Side-chain swaps in a nanobody against a transcriptional regulator

The target was a transcriptional regulator, or possibly one domain of it: MPAMPSGIPACPDTSRRHRLAAQLADMIPGAATIRVSLTDPAQVWPHPHTIVQDEAGRSMELGRTTSRVAARWILRVWPDEDWTRPHTFRLADATLTRSDSVAAERGR

The starting nanobody, numbered sequentially along its chain, was: QLQLVESGGGLVQAGGSMRLSCAASGTGSVFFMGWHRQAPGKQRELVAKIVAEYADYDDSVKGRFTISRDNTKNTVYLQMNSLKVEDTAVYYCAALTIDSDIYSYWGQGTQVTVSS

Folding the sequences together gives this model.
Amino acid sequence: MPAMPSGIPACPDTSRRHRLAAQLADMIPGAATIRVSLTDPAQVWPHPHTIVQDEAGRSMELGRTTSRVAARWILRVWPDEDWTRPHTFRLADATLTRSDSVAAERGR
Amino acid sequence: QLQLVESGGGLVQAGGSMRLSCAASGTGSVFFMGWHRQAPGKQRELVAKIVAEYADYDDSVKGRFTISRDNTKNTVYLQMNSLKVEDTAVYYCAALTIDSDIYSYWGQGTQVTVSS
Repeated sequence: MPAMPSGIPACPDTSRRHRLAAQLADMIPGAATIRVSLTDPAQVWPHPHTIVQDEAGRSMELGRTTSRVAARWILRVWPDEDWTRPHTFRLADATLTRSDSVAAERGR
Repeated sequence: QLQLVESGGGLVQAGGSMRLSCAASGTGSVFFMGWHRQAPGKQRELVAKIVAEYADYDDSVKGRFTISRDNTKNTVYLQMNSLKVEDTAVYYCAALTIDSDIYSYWGQGTQVTVSS
């Protein structure tokens, strides 16, 4: 297969996804999920925005540098995903799934 | 490293159309580009964004505005149709690069004035 269809997002292979999960688990002990979006809902400017949760679903506070590195690593593994929407990386099975935005306002 | 220059703004009558351009120059892998606007006395708000082939819009401009990027990925456009007085604002181009780290950039802004 010398040519992959160009312009179509390539799904990263299982090894690459699991190496990412291992790297993230090492950098952020206790992390279970990492939600990444490119726009801050409060927003003056688009920038990577992470929400990290442990296995109990509790938010984990990260320093700015760690948050940006985690976002960069995830974005580089899936560079062609629809990043106009947030996505959640699950470390346990190294999967990325689209997650809709948190309730922006009253969300009703 | 990256400079963004907006152009295309000016005065237009309600119901009219206008096309804004944002040219990016310098180094860096541009990952995200978008348009924000700030009306007098209001907070800057995201209007439209484009990542790869995907575009998304603020609800107030859906169906009227179209964001697009040329094949070089260094210029983004905002086609604004059916303009309303409420669209009057300074429009800013923004970009995000992903290289050794993640950096964000803003243009200087271009005024769009919609008169009735």

All structures and binding effects here were computed, and only experiments could confirm them.

Step 1. We began with F32L+D56T+L96F+S100D. The binder's Phe32 lay against target Leu38, Thr39, Trp45 and Pro46, and its Leu96 against Leu38 and Pro48. Its Asp56 met target Thr84 and Arg85, while its Ser100 backbone hydrogen-bonded to Arg72. The variant came out behind in the prediction. It had no reliable pose, so the responsible swap stayed unclear.

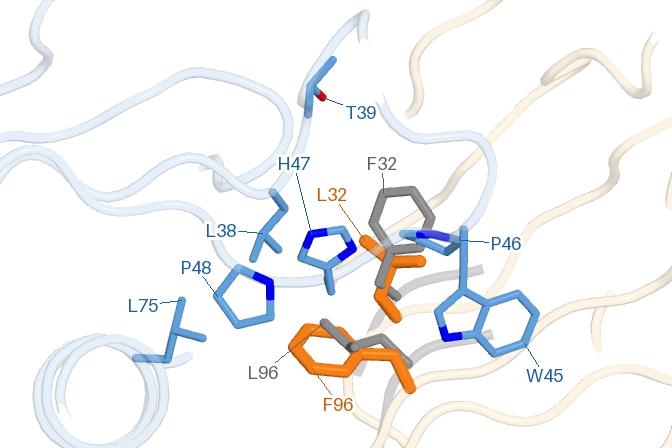
L96F and F32L near target Leu38, Trp45, Pro46 and Pro48, with old side chains gray, new ones orange and target residues blue. The close-ups each come from a single predicted structure, whose polar contacts are dashed; the discussion ignores those that don't recur across predictions.

Step 2. F31M+I102V changed binder Phe31, nestled among target Leu38, Leu75, Pro79 and Trp83, and binder Ile102, which touched Pro48, Ala71 and Arg72 and bonded to Arg68 through its backbone. The pair was predicted to weaken binding greatly. No dependable structure emerged, but losing a ring and shortening a branched chain may have left hydrophobic surface uncovered.

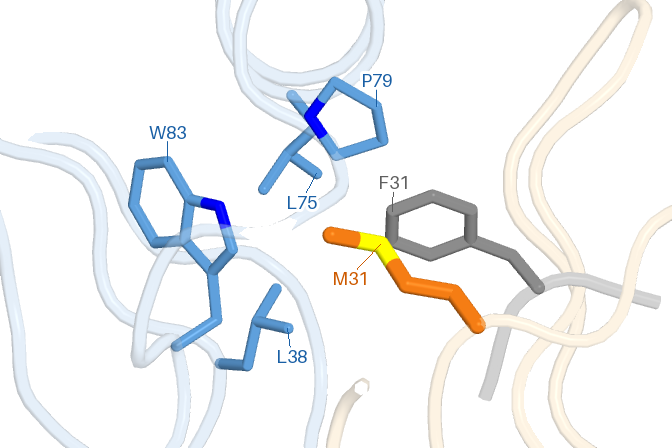
F31M among target Leu38, Leu75, Pro79 and Trp83.

Step 3. Next came L96K+Y105R. Binder Leu96 rested on target Leu38 and Pro48, whereas binder Tyr105 had no lasting partner. These swaps were predicted to destabilize the complex severely. The new contacts were uncertain, though burying lysine's charge against nonpolar side chains would plausibly be costly.

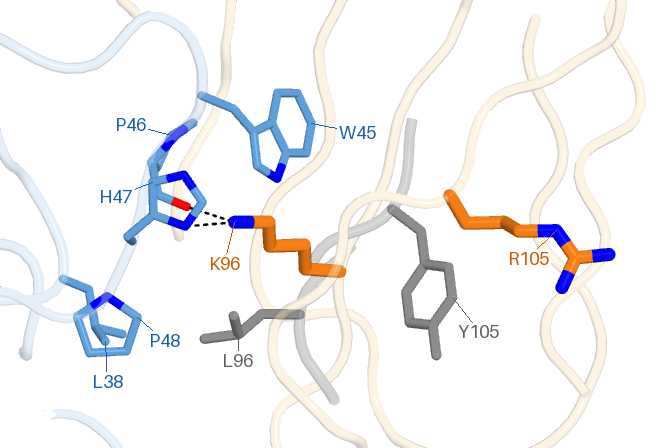
L96K and Y105R with target Leu38, Trp45 and Pro48.

Step 4. A94M+L96V+I102L+Y105F altered binder Ala94, which touched target Pro46, the binder's Leu96 and Ile102, both on target Pro48, and its unengaged Tyr105. In the prediction, this variant came out far behind. It could not be placed reliably. Every replacement was hydrophobic, suggesting that shape mattered as well as greasiness.

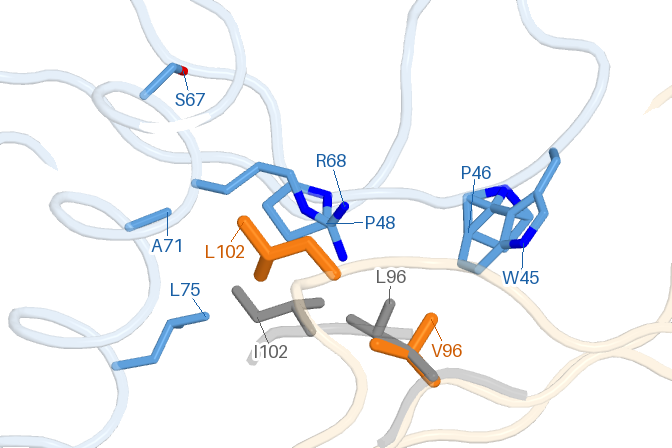
I102L and L96V, laid onto the earlier design's pose, near target Pro48, Arg68 and Ala71.

Step 5. In F32I+I98D+D101Y+I102Y, the binder gave up Phe32 at the target's Trp45 loop and three residues along a target helix: Ile98 on Leu75 and Arg76, Asp101 salt-bridged to Arg68, and Ile102 on Ala71 and Arg72. Binding was predicted to weaken sharply. No trustworthy pose resulted. Aspartate might suit the nearby arginines, but probably could not replace isoleucine's nonpolar packing.

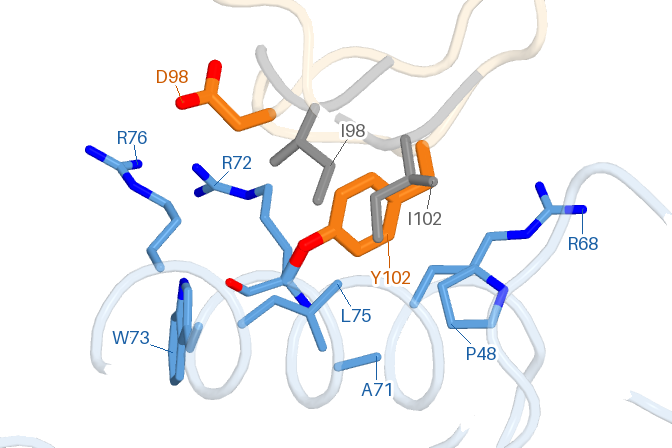
I102Y and I98D beside target Arg68, Arg72, Leu75 and Arg76.

Step 6. F32Y+V51I+I98V+S100G revisited binder Phe32 at the target loop and binder Ile98 and Ser100 at the helix. It also changed binder Val51, which leaned on target Trp83 and Thr84. The set came out far behind in the prediction, leaving the starting design as the current lead. Without a clear pose, reduced packing from valine and added flexibility from glycine were only possible explanations.

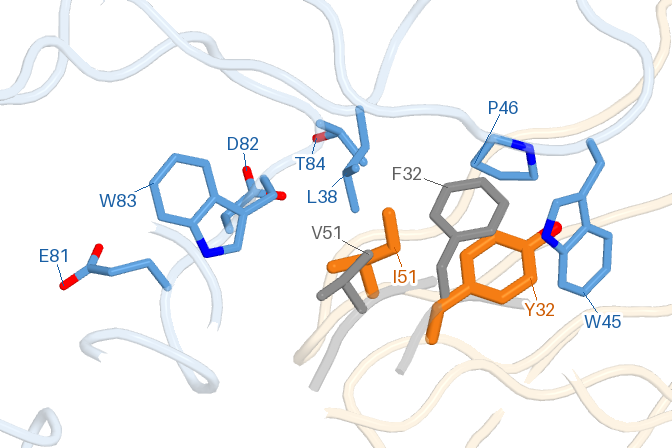
F32Y and V51I with target Trp45, Pro46, Trp83 and Thr84.

Step 7. Then came F32L+A52S+S100Y+Y103T. Binder Phe32 covered target Leu38, Thr39, Trp45 and Pro46, and its Ser100 backbone bonded to Arg72. Binder Ala52 had no steady partner, and its Tyr103 only grazed target Arg68. The combination was predicted to strengthen binding greatly and became the current lead. On the binder, Leu32 kept target Trp45 and Pro46, Ser52 reached Asp80, Tyr100 merely brushed Arg72, and Thr103 sat free. Elsewhere, binder Asp99 gained a salt bridge to target Arg76, its Ile98 a backbone hydrogen bond to Arg72, and its Ala94 a contact with Trp45, although its Lys49 lost a bond to Thr84. The gain may have come partly from the binder's CDR3 loop settling differently against the helix, but no single swap could be credited.

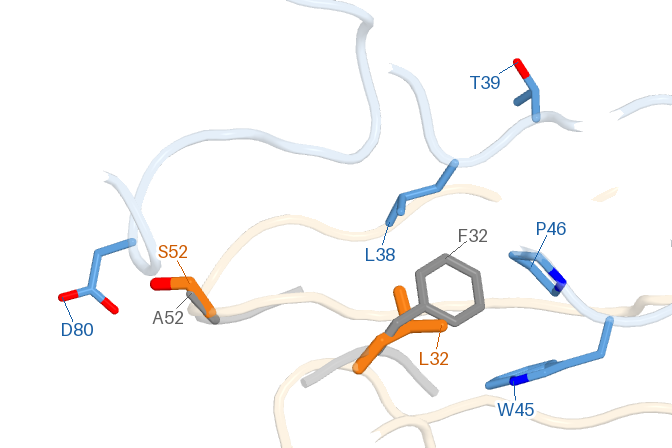
F32L and A52S with target Leu38, Trp45, Pro46 and Asp80.

Step 8. F31Y+L96F changed the current lead's Phe31, in the hydrophobic patch around target Leu75 and Trp83, and its Leu96, on target Pro48. The pair was predicted to destabilize the complex greatly. The geometry was unresolved, but an added hydroxyl or a bulkier ring could have crowded these sites.

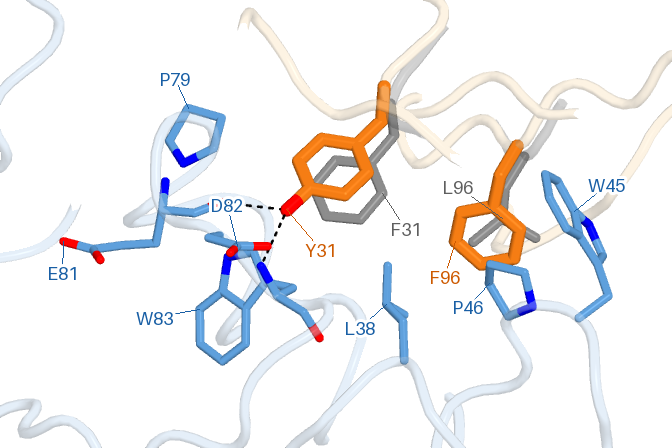
F31Y and L96F near target Leu38, Trp45, Pro79 and Trp83.

Step 9. F31Y+D101S paired that swap in the hydrophobic patch with a change to binder Asp101, now just skimming target Arg72. This variant came out far behind in the prediction, with no convincing pose. Since the aspartate touched so little, the tyrosine seemed the likelier cause, though the lost charge could also have mattered.

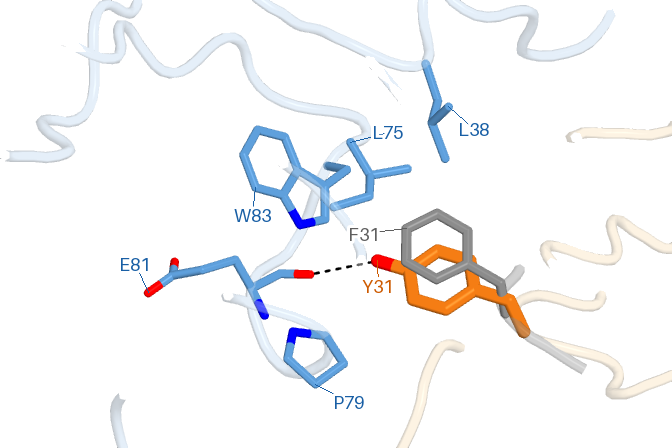
F31Y among target Leu38, Leu75, Pro79 and Trp83.

Step 10. E53R+S104T replaced binder Glu53, which had no steady contact, and binder Ser104, hydrogen-bonded to target Trp45. The variant came out ahead in the prediction and became the current lead. Its Arg53 remained unengaged, while its Thr104 packed against target Trp45 instead of bonding to it. Threonine's extra methyl may have suited the indole ring. The charge reversal might also have complemented the target's acidic Asp80, Glu81 and Asp82 from a distance, though no contact showed this.

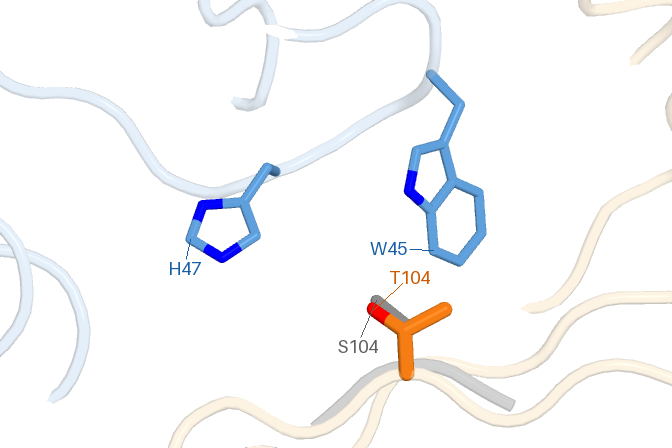
S104T beside target Trp45 and His47.

Step 11. L32N+S52R+Y54D+Y100D involved binder Leu32 on target Pro46, its Ser52 on Asp80, its Tyr54 on Glu81 and Asp82, and its Tyr100 at the edge of Arg72. Together the swaps were predicted to weaken binding greatly. No reliable arrangement was found. Aspartate facing two target acids probably brought repulsion, and asparagine seemed a poor partner for proline.

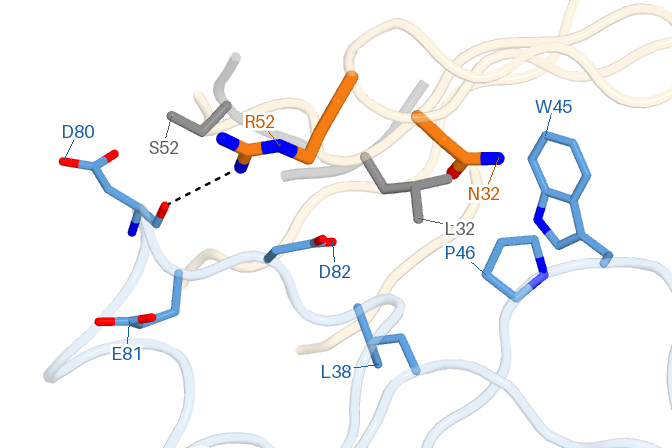
L32N and S52R with target Trp45, Pro46 and Asp80.

Step 12. F31L+D56S+D101L+T104N changed binder Phe31 in the hydrophobic patch, its Asp56 on target Thr84, its Asp101 near Arg72 and its Thr104 on Trp45. They were predicted to destabilize the complex severely. Binder Leu31 kept target Leu38 and Leu75 but missed Pro79 and Trp83. The binder's Ser56 and Asn104 retained their partners, its Leu101 had none, and some packing on target Pro46 and Asp80 disappeared. Leucine was probably too small to span the patch.

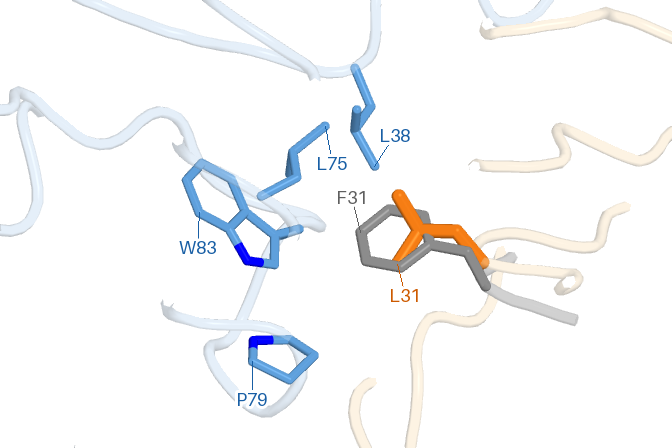
F31L among target Leu38, Leu75, Pro79 and Trp83.

Step 13. Before S52K+A55S+I98W+D101E, binder Ser52 touched target Asp80, and its Ile98 engaged Arg72, Leu75 and Arg76. The other two sites made only glancing contacts. The variant came out far behind in the prediction. Binder Lys52 formed a salt bridge with target Asp80, but its Trp98 kept only Arg76, and several contacts with target Pro46 vanished. The new ion pair apparently could not offset the poorer fit.

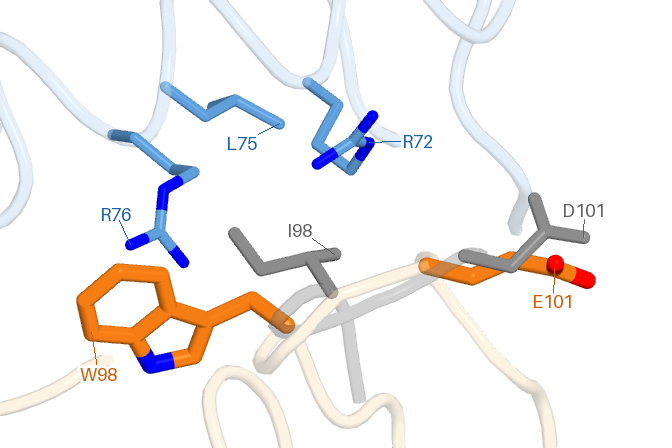
I98W and D101E beside target Arg72, Leu75 and Arg76.

Step 14. F31Y+A55T altered binder Phe31 in the hydrophobic patch and binder Ala55, which scarcely reached target Thr84. Binding was predicted to weaken greatly, and the pose was uncertain. Tyrosine had now fared badly with three different companions, suggesting that the patch did not accommodate its hydroxyl.

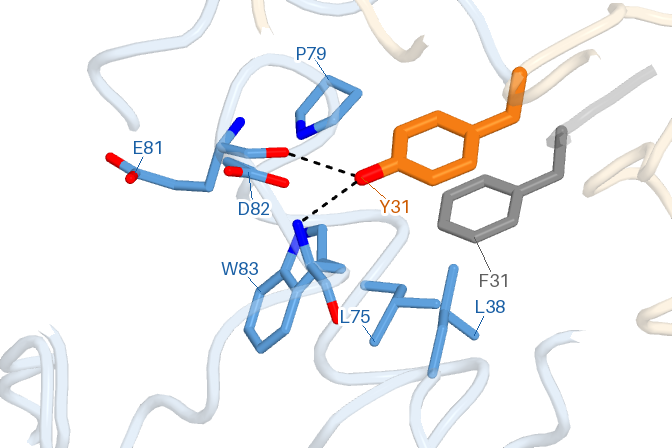
F31Y near target Leu38, Leu75, Pro79 and Trp83.

Step 15. F31V+A55F+A95M+I102Y replaced binder Phe31 in the patch, two alanines grazing target Thr84 and Trp45, and binder Ile102, set among target His47, Pro48, Arg68 and Arg72. The set was predicted to destabilize the complex greatly. Binder Val31 reached only target Leu38, while its Tyr102 gained Ala71 but lost His47 and Arg72. Neither alanine replacement added packing, so the largely vacated patch probably went uncompensated.

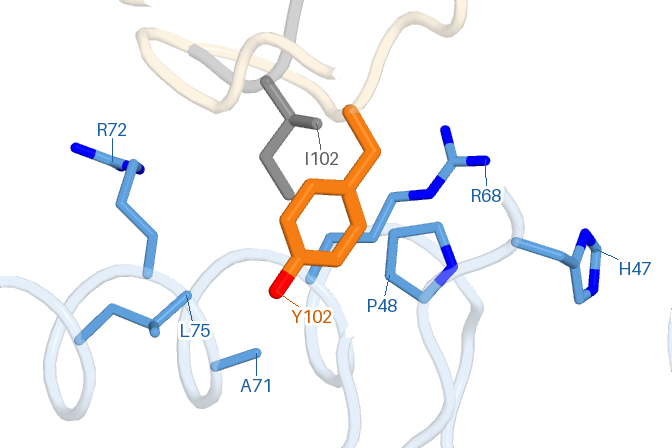
I102Y among target His47, Pro48, Arg68, Ala71 and Arg72.

Step 16. Y54N+I98V+Y100P+T104A changed binder Tyr54 on target Glu81 and Asp82, its Ile98 and Tyr100 along the helix, and its Thr104 on Trp45. In the prediction, it came out far behind. Binder Asn54 kept only target Asp82, its Val98 hardly reached the helix, and its Ala104 shifted to Pro46. Trimming three side chains likely cost more than was recovered by a backbone hydrogen bond from binder Pro100 to target Arg72.

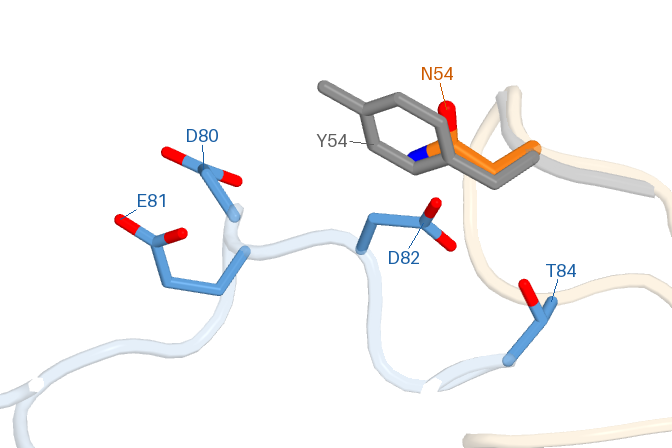
Y54N beside target Asp80, Glu81, Asp82 and Thr84.

The best design overall carried F32L+A52S+E53R+S100Y+Y103T+S104T, from steps 7 and 10, and came out far ahead of the start in the prediction, with a confidently modelled interface.

Its sequence was: QLQLVESGGGLVQAGGSMRLSCAASGTGSVFLMGWHRQAPGKQRELVAKIVSRYADYDDSVKGRFTISRDNTKNTVYLQMNSLKVEDTAVYYCAALTIDYDITTYWGQGTQVTVSS

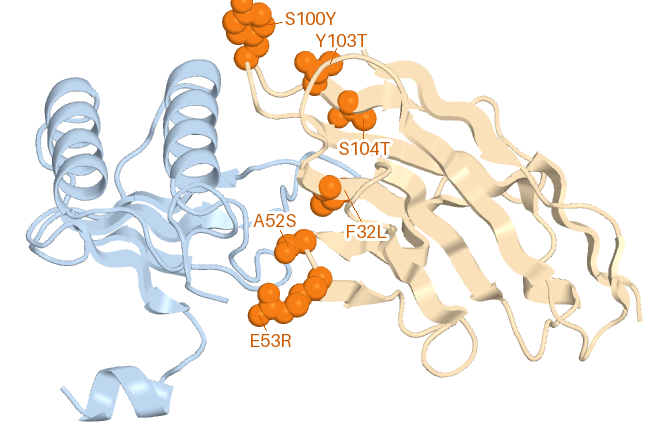
The whole final complex, with the target pale blue, the binder pale orange and side chains that differ from the start as orange spheres.

What did this target want? Because swaps always came in groups, each preference was an inference. The predictions favored closely fitted hydrophobic side chains on the binder: Phe31 spanning target Leu38, Leu75, Pro79 and Trp83, Leu96 on target Pro48, and Ile98 and Ile102 along the target helix. Around that core, they favored binder Leu32 and Thr104 at the target's Trp45 and Pro46, small Ser52 and aromatic Tyr54 on the binder facing the acidic loop, and binder Asp99 paired with target Arg76.

The predictions disfavored variants that shrank or hydroxylated binder Phe31, resized or reshaped its Leu96, Ile98 or Ile102, put charge into that core, or traded its Tyr54 for a small polar residue. They favored keeping the core intact and adjusting its edges.